Redesigning an antibody Fv against a DUF7662 domain-containing protein

The binder covers a mostly helical surface of a DUF7662 domain-containing protein from Eubacteriales. Basic and hydrophobic side chains sit side by side there, bordered by a strand and by loops carrying acidic residues.

Target sequence: MGMPKGDKYIGLTRFLEKSNEDKLTLSFAQIESLIGDSLPLSAKVHRAFWSNTKTHSVAYGWMNANYRTIDVDLGNELITFKKS

Starting Fv: VH: EVQLQESGPSLVKPSQTLSLTCSVTGDSSILSFWSWIRKFPGNKLEYMGYIIYLGRTFYHPSLKSRISITRDTSKNQHYLQLSSVTTEDTATYYCANEIKPYWGEGTLVTVSA VL: DIVLTQSPATLSVTPGDSVSLSCRASQSIKKSLHWYQQKSHESPRLLIKYAFMRMSGIPSRFSGSGSGTDFTLSINSVETEDFGMYFCQQVKGKLDTFGGGTKLEIK

Structure prediction before any mutation:
């Protein structure tokens, strides 16, 4: 059946946990590779998609690793994560 | 599409340093943990360690005194060095990544006098 | 170290049979378990990641289940290309470990 919310993004969580960097920037393509699936159009056109809120299942990917987004660059397709 | 290929000597004498290269071809923009894994005779697999795109490493504790994993981003290559080898280090060595889970083809390294 | 115990060591089956392969962890790893197939003279191929997430290009006859310490890889209606070795890998901590493997062979 369908997967629990957040499980889709475990690959991003593991990457962030094992990197253990204070700050790092990932492209949309890199994030898609980490999760093994494409990002929805809303991720690529709306900054709010990347908000640090539990209302979006993708946020579990970085928040479960104790990171937060601090910069969303839609034009260059980059997201910057910082350790909480 | 990303492909990984191990290269290096197939025979190493005891007490020498085993040195292997992992060459990555295809889309080099993909970030990952670049891992070295070995398969002993008898089908036992051991995760040796990894290097991330920013250069940080983690090594299996049993290998920590003998292992070095490094990279050259300009050549899209990652390197394994394992010093002071013994016959117990005879294995097939693989490089791998976690993002698009590719393993290299593997290279058999025999440690023998 | 987190020890993974795979059973049985060998499964002898006829194409068309359905089988289940077991991997048990010495402590809870939640869903942090991957399943690989390795055929002779080939590199390992990731089938299932995080206990149940089938990789793109892997036939739907492969499925994974389990959480905590008890995990299963199921193959519904084994095909001739499925014979080979199957390994589980835990990815809970920084030190990954592998099971000893299950050989799936033709009866």
């Amino acid at each position: 059946m369908g997967m629990p919310k957040g499980d889709k993004y475990i690959g991003l969580t593991r990457f962030l946990e094992k990197s253990n960097e204070d700050k790092l920037t990932l492209s949309f393509a890199q994030i898609e590779s980490l999760i093994g699936d494409s990002l929805p159009l809303s991720a690529k056109v709306h900054r709010a998609f990347w908000s640090n809120t539990k209302t979006h299942s993708v946020a579990y990917g970085w928040m479960n690793a104790n990171y937060r987004t601090i910069d969303v660059d839609l034009g260059n397709e980059l997201i910057t994560f910082k350790k909480s | 599409e990303v492909q990984l290929q191990e290269s290096g000597p197939s025979l190493v004498k005891p007490s020498q340093t085993l040195s292997l290269t992992c060459s990555v071809t295809g889309d080099s923009s993909i970030l990952s943990f670049w891992s070295w894994i070995r398969k002993f005779p008898g089908n036992k697999l051991e995760y040796m360690g990894y290097i991330i795109y920013l250069g940080r490493t983690f090594y299996h504790p049993s290998l920590k005194s003998r292992i070095s994993i490094t990279r050259d981003t300009s050549k899209n290559q990652h390197y394994l060095q394992l010093s002071s080898v013994t016959t117990e280090d005879t294995a097939t060595y693989y490089c791998a990544n976690e993002i698009k889970p590719y393993w290299g083809e593997g290279t058999l390294v025999t440690v023998s006098a | 170290d987190i020890v993974l115990t795979q059973s049985p060591a060998t499964l002898s089956v006829t194409p068309g049979d359905s089988v289940s392969l077991s991997c048990r962890a010495s402590q809870s790893i939640k869903k942090s378990l991957h399943w690989y197939q390795q055929k002779s003279h080939e590199s390992p191929r990731l089938l299932i990641k995080y206990a149940f997430m089938r990789m793109s290009g892997i036939p739907s006859r492969f499925s994974g289940s389990g959480s905590g310490t008890d995990f299963t890889l199921s193959i519904n209606s084994v095909e001739t290309e499925d014979f080979g070795m199957y390994f589980c890998q835990q990815v809970k901590g920084k030190l990954d470990t592998f099971g000893g493997g299950t050989k799936l062979e033709i009866k």

All structures and outcomes here are computed, not measured. Numbering runs sequentially along each chain, with no antibody scheme applied. Binder residues are marked VH or VL, and unmarked residues belong to the target. Each round is compared with the baseline, the best design up to that point.

The first round makes VL D96A in CDR-L3, where the aspartate forms a salt bridge with the target's Arg14. Predicted affinity decreases, and the baseline stays. The variant cannot be placed on the target with confidence. Alanine has no charge to pair with arginine, so the lost salt bridge is the likely cause.

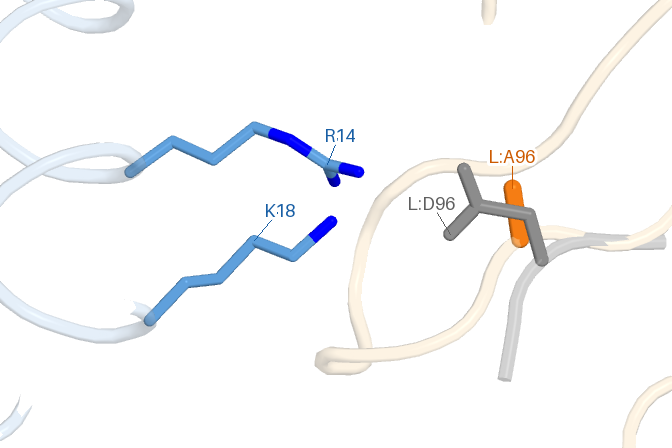
VL D96A, overlaid on the baseline pose near Arg14 and Lys18, with the old side chain in gray, the new one in orange and target residues in blue. Here and below, any dashes link polar atoms that lie close in one sampled model; the description keeps to bonds found in a majority of the models.

Next comes VH R56S in CDR-H2. The arginine makes a salt bridge with Glu21 and a hydrogen bond to the Asn20 backbone. The change is expected to enhance affinity and enters the baseline. VH Ser56 keeps just a hydrogen bond to Glu21. A short polar group may serve this loop without the cost of immobilizing a long, flexible side chain.

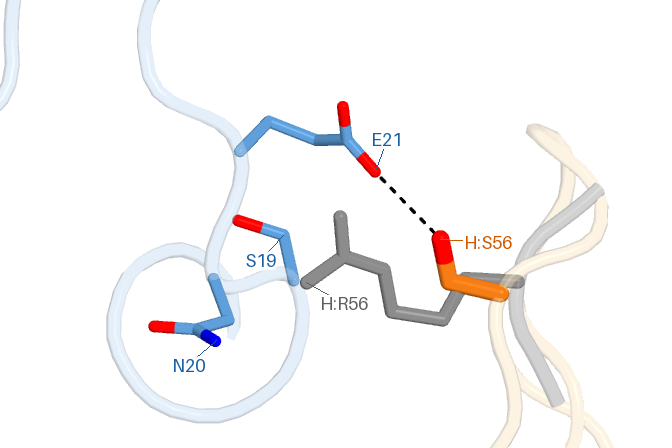
VH R56S beside the target's Ser19, Asn20 and Glu21.

Round three pairs VH L31V with VL K94R. The CDR-H1 leucine lies against Phe15, Leu26, Gln30 and Leu34, while the CDR-L3 lysine touches Asn20. Predicted affinity increases, and both are carried forward. VH Val31 gives up Leu26 but keeps the other partners, and VL Arg94 reaches Lys18 as well as Asn20. A more compact hydrophobic fit or the broader arginine contact could be responsible.

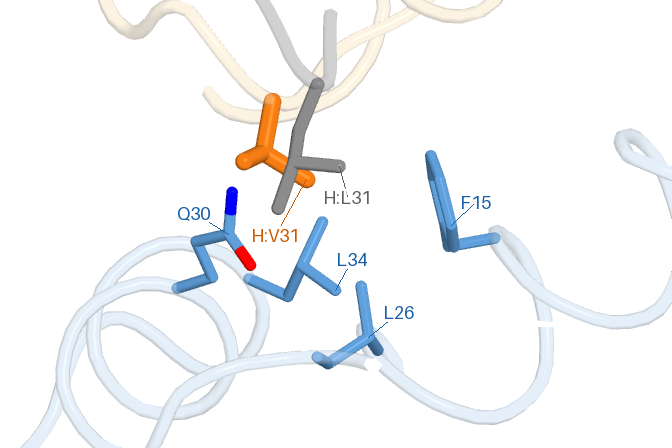
VH L31V among Phe15, Leu26, Gln30 and Leu34.

Round four combines VH S29L, VH S32Y and VL D96W. VH Ser29 hydrogen-bonds to Ser33, VH Ser32 grazes Phe15, and VL Asp96 now pairs with both Arg14 and Lys18. Predicted affinity falls sharply, so none is kept. No reliable binding pose emerges. Removing the aspartate is a plausible cause given round one, although the added bulk at all three sites may contribute.

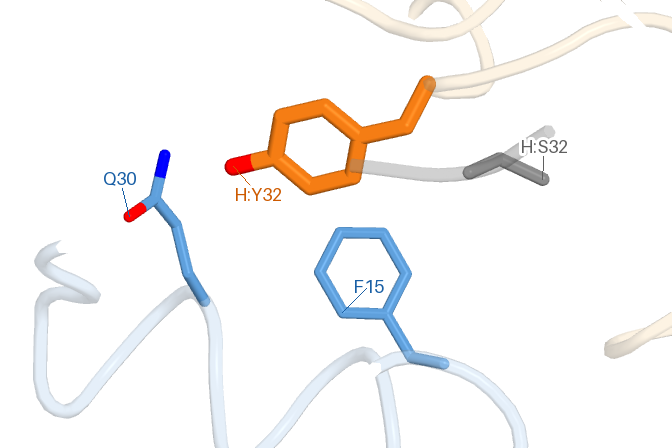
VH S32Y, overlaid on the baseline pose near Phe15 and Gln30.

VL F52T follows, in CDR-L2. The phenylalanine touches Met3 in the starting design but has no persistent partner in this baseline. Predicted affinity is essentially unchanged, and the phenylalanine stays. Threonine makes no lasting contact either, suggesting that this position contributes little here.

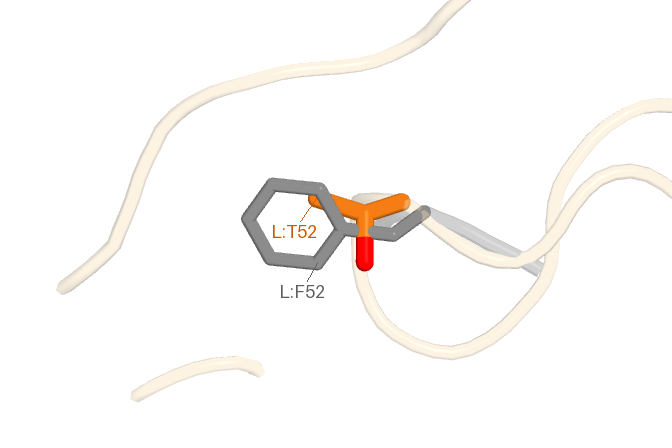
VL F52T, with no target residue near enough to be drawn.

Round six tries VH Y53K, VL K31Y and VL V91E. VH Tyr53 rests on Phe15, and VL Lys31 forms a salt bridge with Asp7. VL Val91 lies against Arg14 and also makes a backbone hydrogen bond with it. The set is expected to reduce affinity greatly and is dropped. The pose becomes too uncertain to read contacts from. Putting charges at two sites of nonpolar packing could be costly, but the three effects cannot be separated.

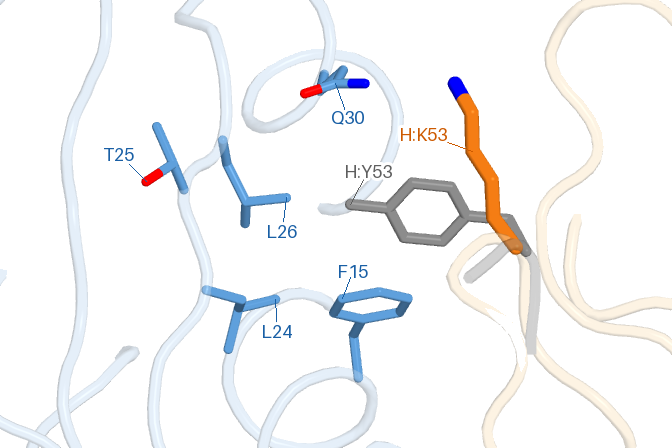
VH Y53K, overlaid on the baseline pose near Phe15, Leu24, Leu26 and Gln30.

In round seven, VH Y53L alone replaces the CDR-H2 ring that rests on Phe15. Predicted affinity decreases, and the tyrosine is retained. The leucine loses Phe15 and only brushes Gln30. Being hydrophobic is apparently not enough here, and the reach and flat face of an aromatic ring probably matter.

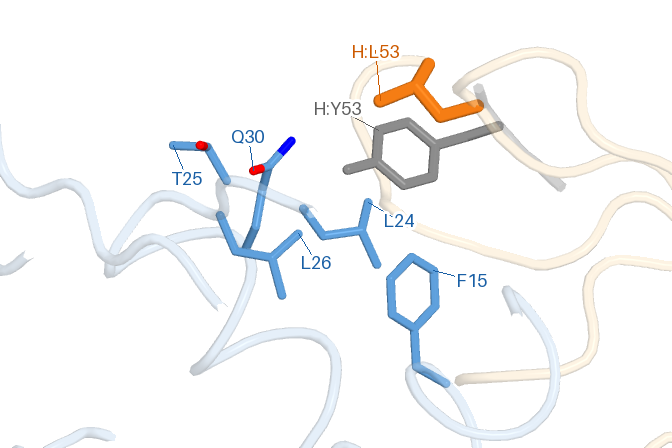
VH Y53L near Phe15, Leu24, Leu26 and Gln30.

Round eight brings together VH S32A, VH Y50K and VL V91I. VH Ser32 has marginal contact with Phe15, VH Tyr50 lies along Lys18 and hydrogen-bonds to its backbone, and VL Val91 holds Arg14. With predicted affinity lower, the baseline stands. The binder adopts a different pose, in which VH Ala32 meets Phe15 but VH Lys50 and VL Ile91 have no stable partners. Repulsion between the new lysine and Lys18 is one possible reason for the shift.

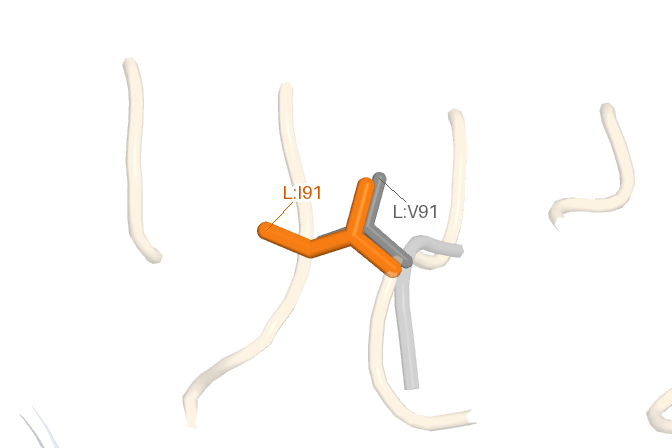
VL V91I, with the baseline binder overlaid on the new pose and no target residue near enough to be drawn.

Round nine tests VL K31Y by itself, removing the CDR-L1 salt bridge to Asp7. Predicted affinity holds about level, and the change is not adopted. The tyrosine settles against Pro4, perhaps trading an exposed ion pair for packing of similar value. This suggests that the loss in round six owes more to the other two changes.

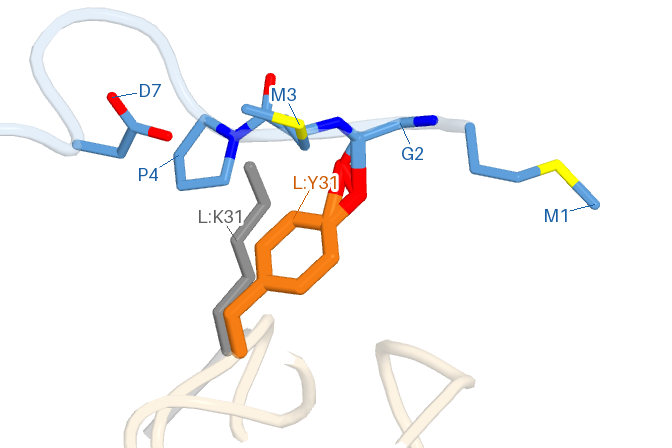
VL K31Y beside the target's N-terminal stretch, including Met3, Pro4 and Asp7.

Round ten makes VH L54F, VH S56G and VL R94L. VH Leu54 skims Glu21 and Leu24, VH Ser56 hydrogen-bonds to Glu21, and VL Arg94 contacts Lys18 and Asn20. There is no appreciable change in predicted affinity, and the baseline remains. VH Phe54 meets Phe15, Ser19 and Glu21, while VL Leu94 keeps both partners and adds a backbone hydrogen bond with Lys18. However, VH Gly56 loses Glu21, and VH Glu98 loses its salt bridge to Lys18. Gains and losses may cancel.

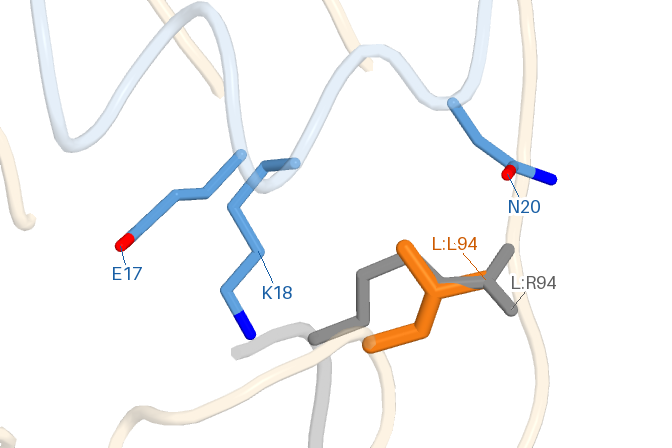
VL R94L near Glu17, Lys18 and Asn20.

VL V91Q is next, replacing the valine that packs and hydrogen-bonds with Arg14. The change is expected to reduce affinity and is discarded. Glutamine makes only glancing contact with Arg14 and Lys18, and the hydrogen bond disappears. Because that bond uses the binder's backbone, a longer, polar side chain probably disturbs how closely the loop can sit.

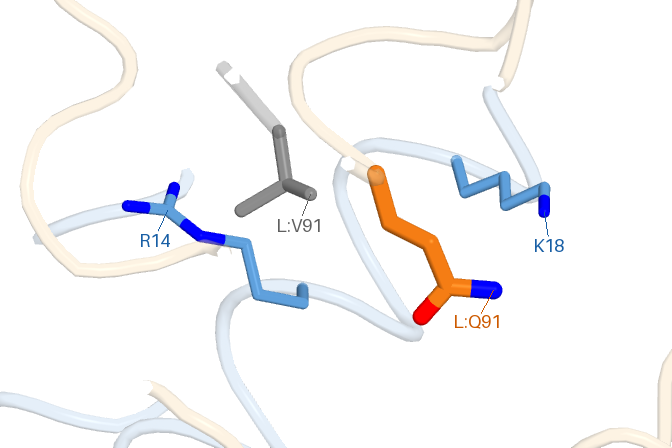
VL V91Q beside Arg14 and Lys18.

Round twelve combines VH V31I, VH S32Y and VL V91T. VH Val31 contacts Phe15, Gln30 and Leu34, VH Ser32 just reaches Phe15, and VL Val91 sits against Arg14. Predicted affinity decreases, so all three are left behind. VL Thr91, similar in shape to valine, preserves both interactions with Arg14. VH Tyr32 gains packing on Phe15 and Leu34, but VH Ile31 comes away from the target and VL Arg94 loses Lys18. The enlarged CDR-H1 neighbors may compete for the same space.

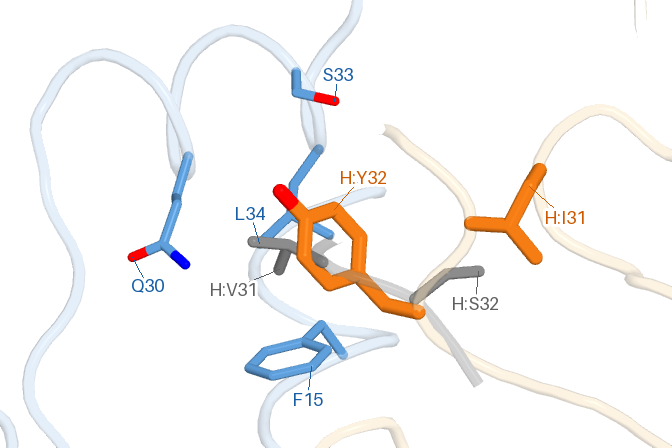
VH S32Y and VH V31I near Phe15, Gln30, Ser33 and Leu34.

In round thirteen, VH Y50F removes the hydroxyl from the CDR-H2 tyrosine that lies along Lys18 and hydrogen-bonds to its backbone. Predicted affinity stays much the same, and the tyrosine remains. The ring still covers Lys18, whose backbone now bonds to VL Arg94 instead. Elsewhere, VH Val31 loses Leu34 and VH Ile52 loses Ser19. The hydroxyl seems dispensable, perhaps because another donor takes its place.

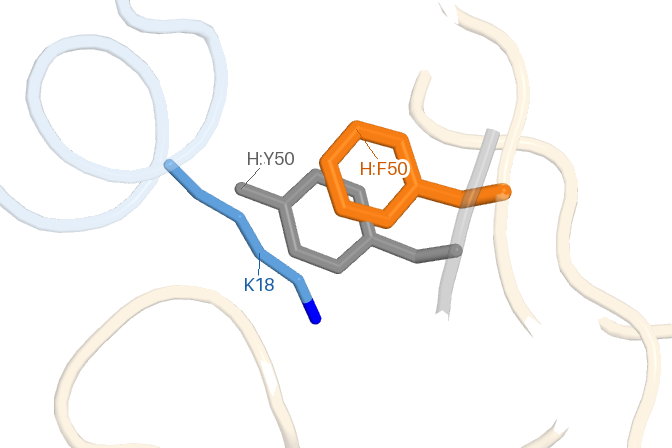
VH Y50F beside Lys18.

Round fourteen pairs VH L54E with VL R94K. The leucine lightly touches Glu21 and Leu24, and the arginine lies against Lys18 and Asn20. The pair is expected to reduce affinity and is not kept. VL Lys94 hydrogen-bonds with Lys18 and Asn20 but comes close to Lys83, while VH Glu54 sits near Glu21. Repulsion at either or both of these like-charge pairs may outweigh the new bonds.

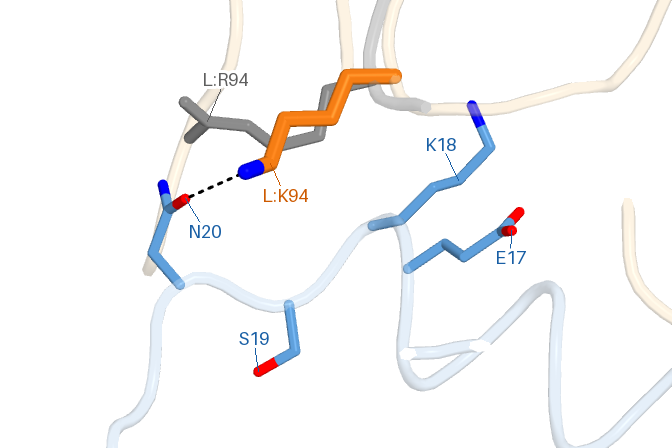
VL R94K near Glu17, Lys18, Ser19 and Asn20.

Round fifteen makes VH F33I in CDR-H1, where the ring contacts Arg14, Phe15 and Lys18. Predicted affinity increases, and the isoleucine joins the baseline. It keeps the same partners, and packing appears elsewhere: VH Leu54 on Leu24, VH Ile99 on Arg14 and VL Phe52 on Pro4. A smaller side chain at this central position probably lets the surrounding loops settle closer.

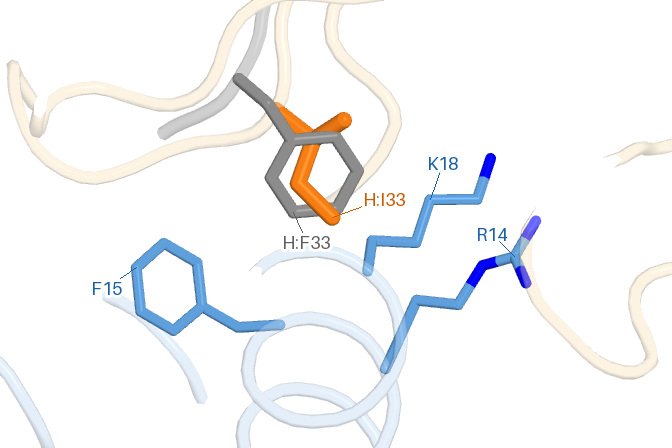
VH F33I against Arg14, Phe15 and Lys18.

Round sixteen combines VH I30D, VH L54F and VL K31R. In this baseline VH Leu54 rests on Leu24, while neither VH Ile30 nor VL Lys31 holds a consistent contact. Together they are expected to enhance affinity, and all are kept. VH Phe54 spans Phe15, Leu24 and Leu26, VL Arg31 lies on Pro4 and forms a salt bridge with Asp7, and VH Asp30 grazes Gln30. The wider hydrophobic contact and the ion pair are both plausible contributors. No change can be credited alone, especially as VH L54F brings no net gain in round ten's combination.

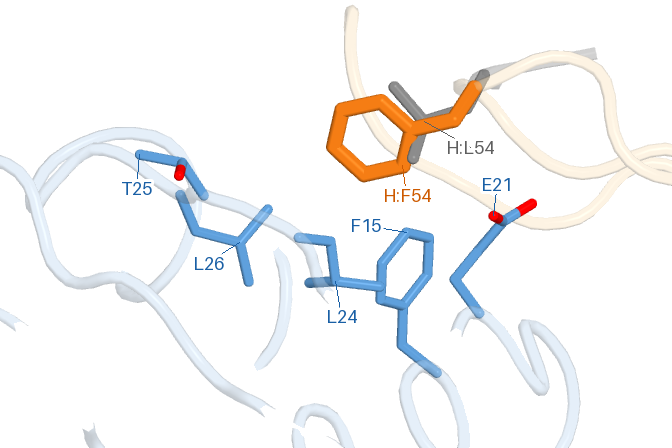
VH L54F near Phe15, Glu21, Leu24 and Leu26.

That design is the best overall, with a confidently modelled interface and much higher predicted affinity than the start. It carries VH I30D, L31V, F33I, L54F and R56S, plus VL K31R and K94R.

Final Fv: VH: EVQLQESGPSLVKPSQTLSLTCSVTGDSSDVSIWSWIRKFPGNKLEYMGYIIYFGSTFYHPSLKSRISITRDTSKNQHYLQLSSVTTEDTATYYCANEIKPYWGEGTLVTVSA VL: DIVLTQSPATLSVTPGDSVSLSCRASQSIKRSLHWYQQKSHESPRLLIKYAFMRMSGIPSRFSGSGSGTDFTLSINSVETEDFGMYFCQQVKGRLDTFGGGTKLEIK

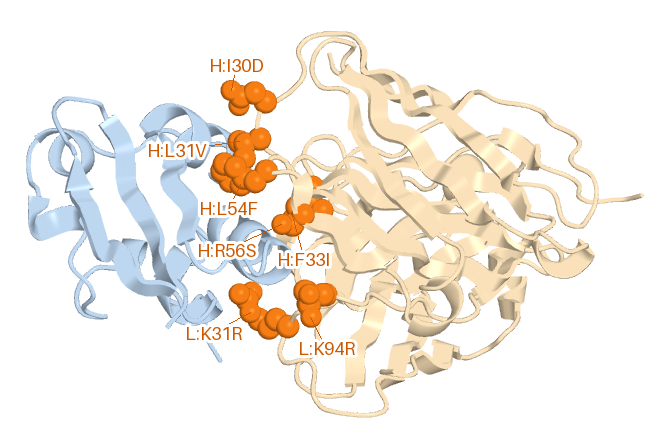
The final complex, with the target in pale blue, the binder in pale orange and side chains that differ from the start as orange spheres.

Against this target, the predictions favor a binder that meets Arg14 and Lys18 with both charge and close packing. VL Asp96 and VH Glu98 supply the acidic groups, though only the former is tested directly. Compact side chains at VH 33 and VL 91, isoleucine and valine, fit against this helix, and VH 50 accepts either tyrosine or phenylalanine over Lys18.

The patch formed by Phe15, Leu24, Leu26 and Leu34 appears to want an aromatic ring at VH 53. Valine at VH 31 and phenylalanine at VH 54 also suit it, as does arginine at VL 94 beside Lys18 and Asn20, though each gains only in combination. At the rim, a small hydrogen-bonding residue at VH 56 is favored for Glu21, while VL 31 and VL 52 are more forgiving.

The predictions argue against removing the acid at VL 96, lengthening VL 91 or giving up the ring at VH 53. More tentatively, they disfavor crowding VH 31 and 32 and placing like charges beside Lys18, Glu21 or Lys83.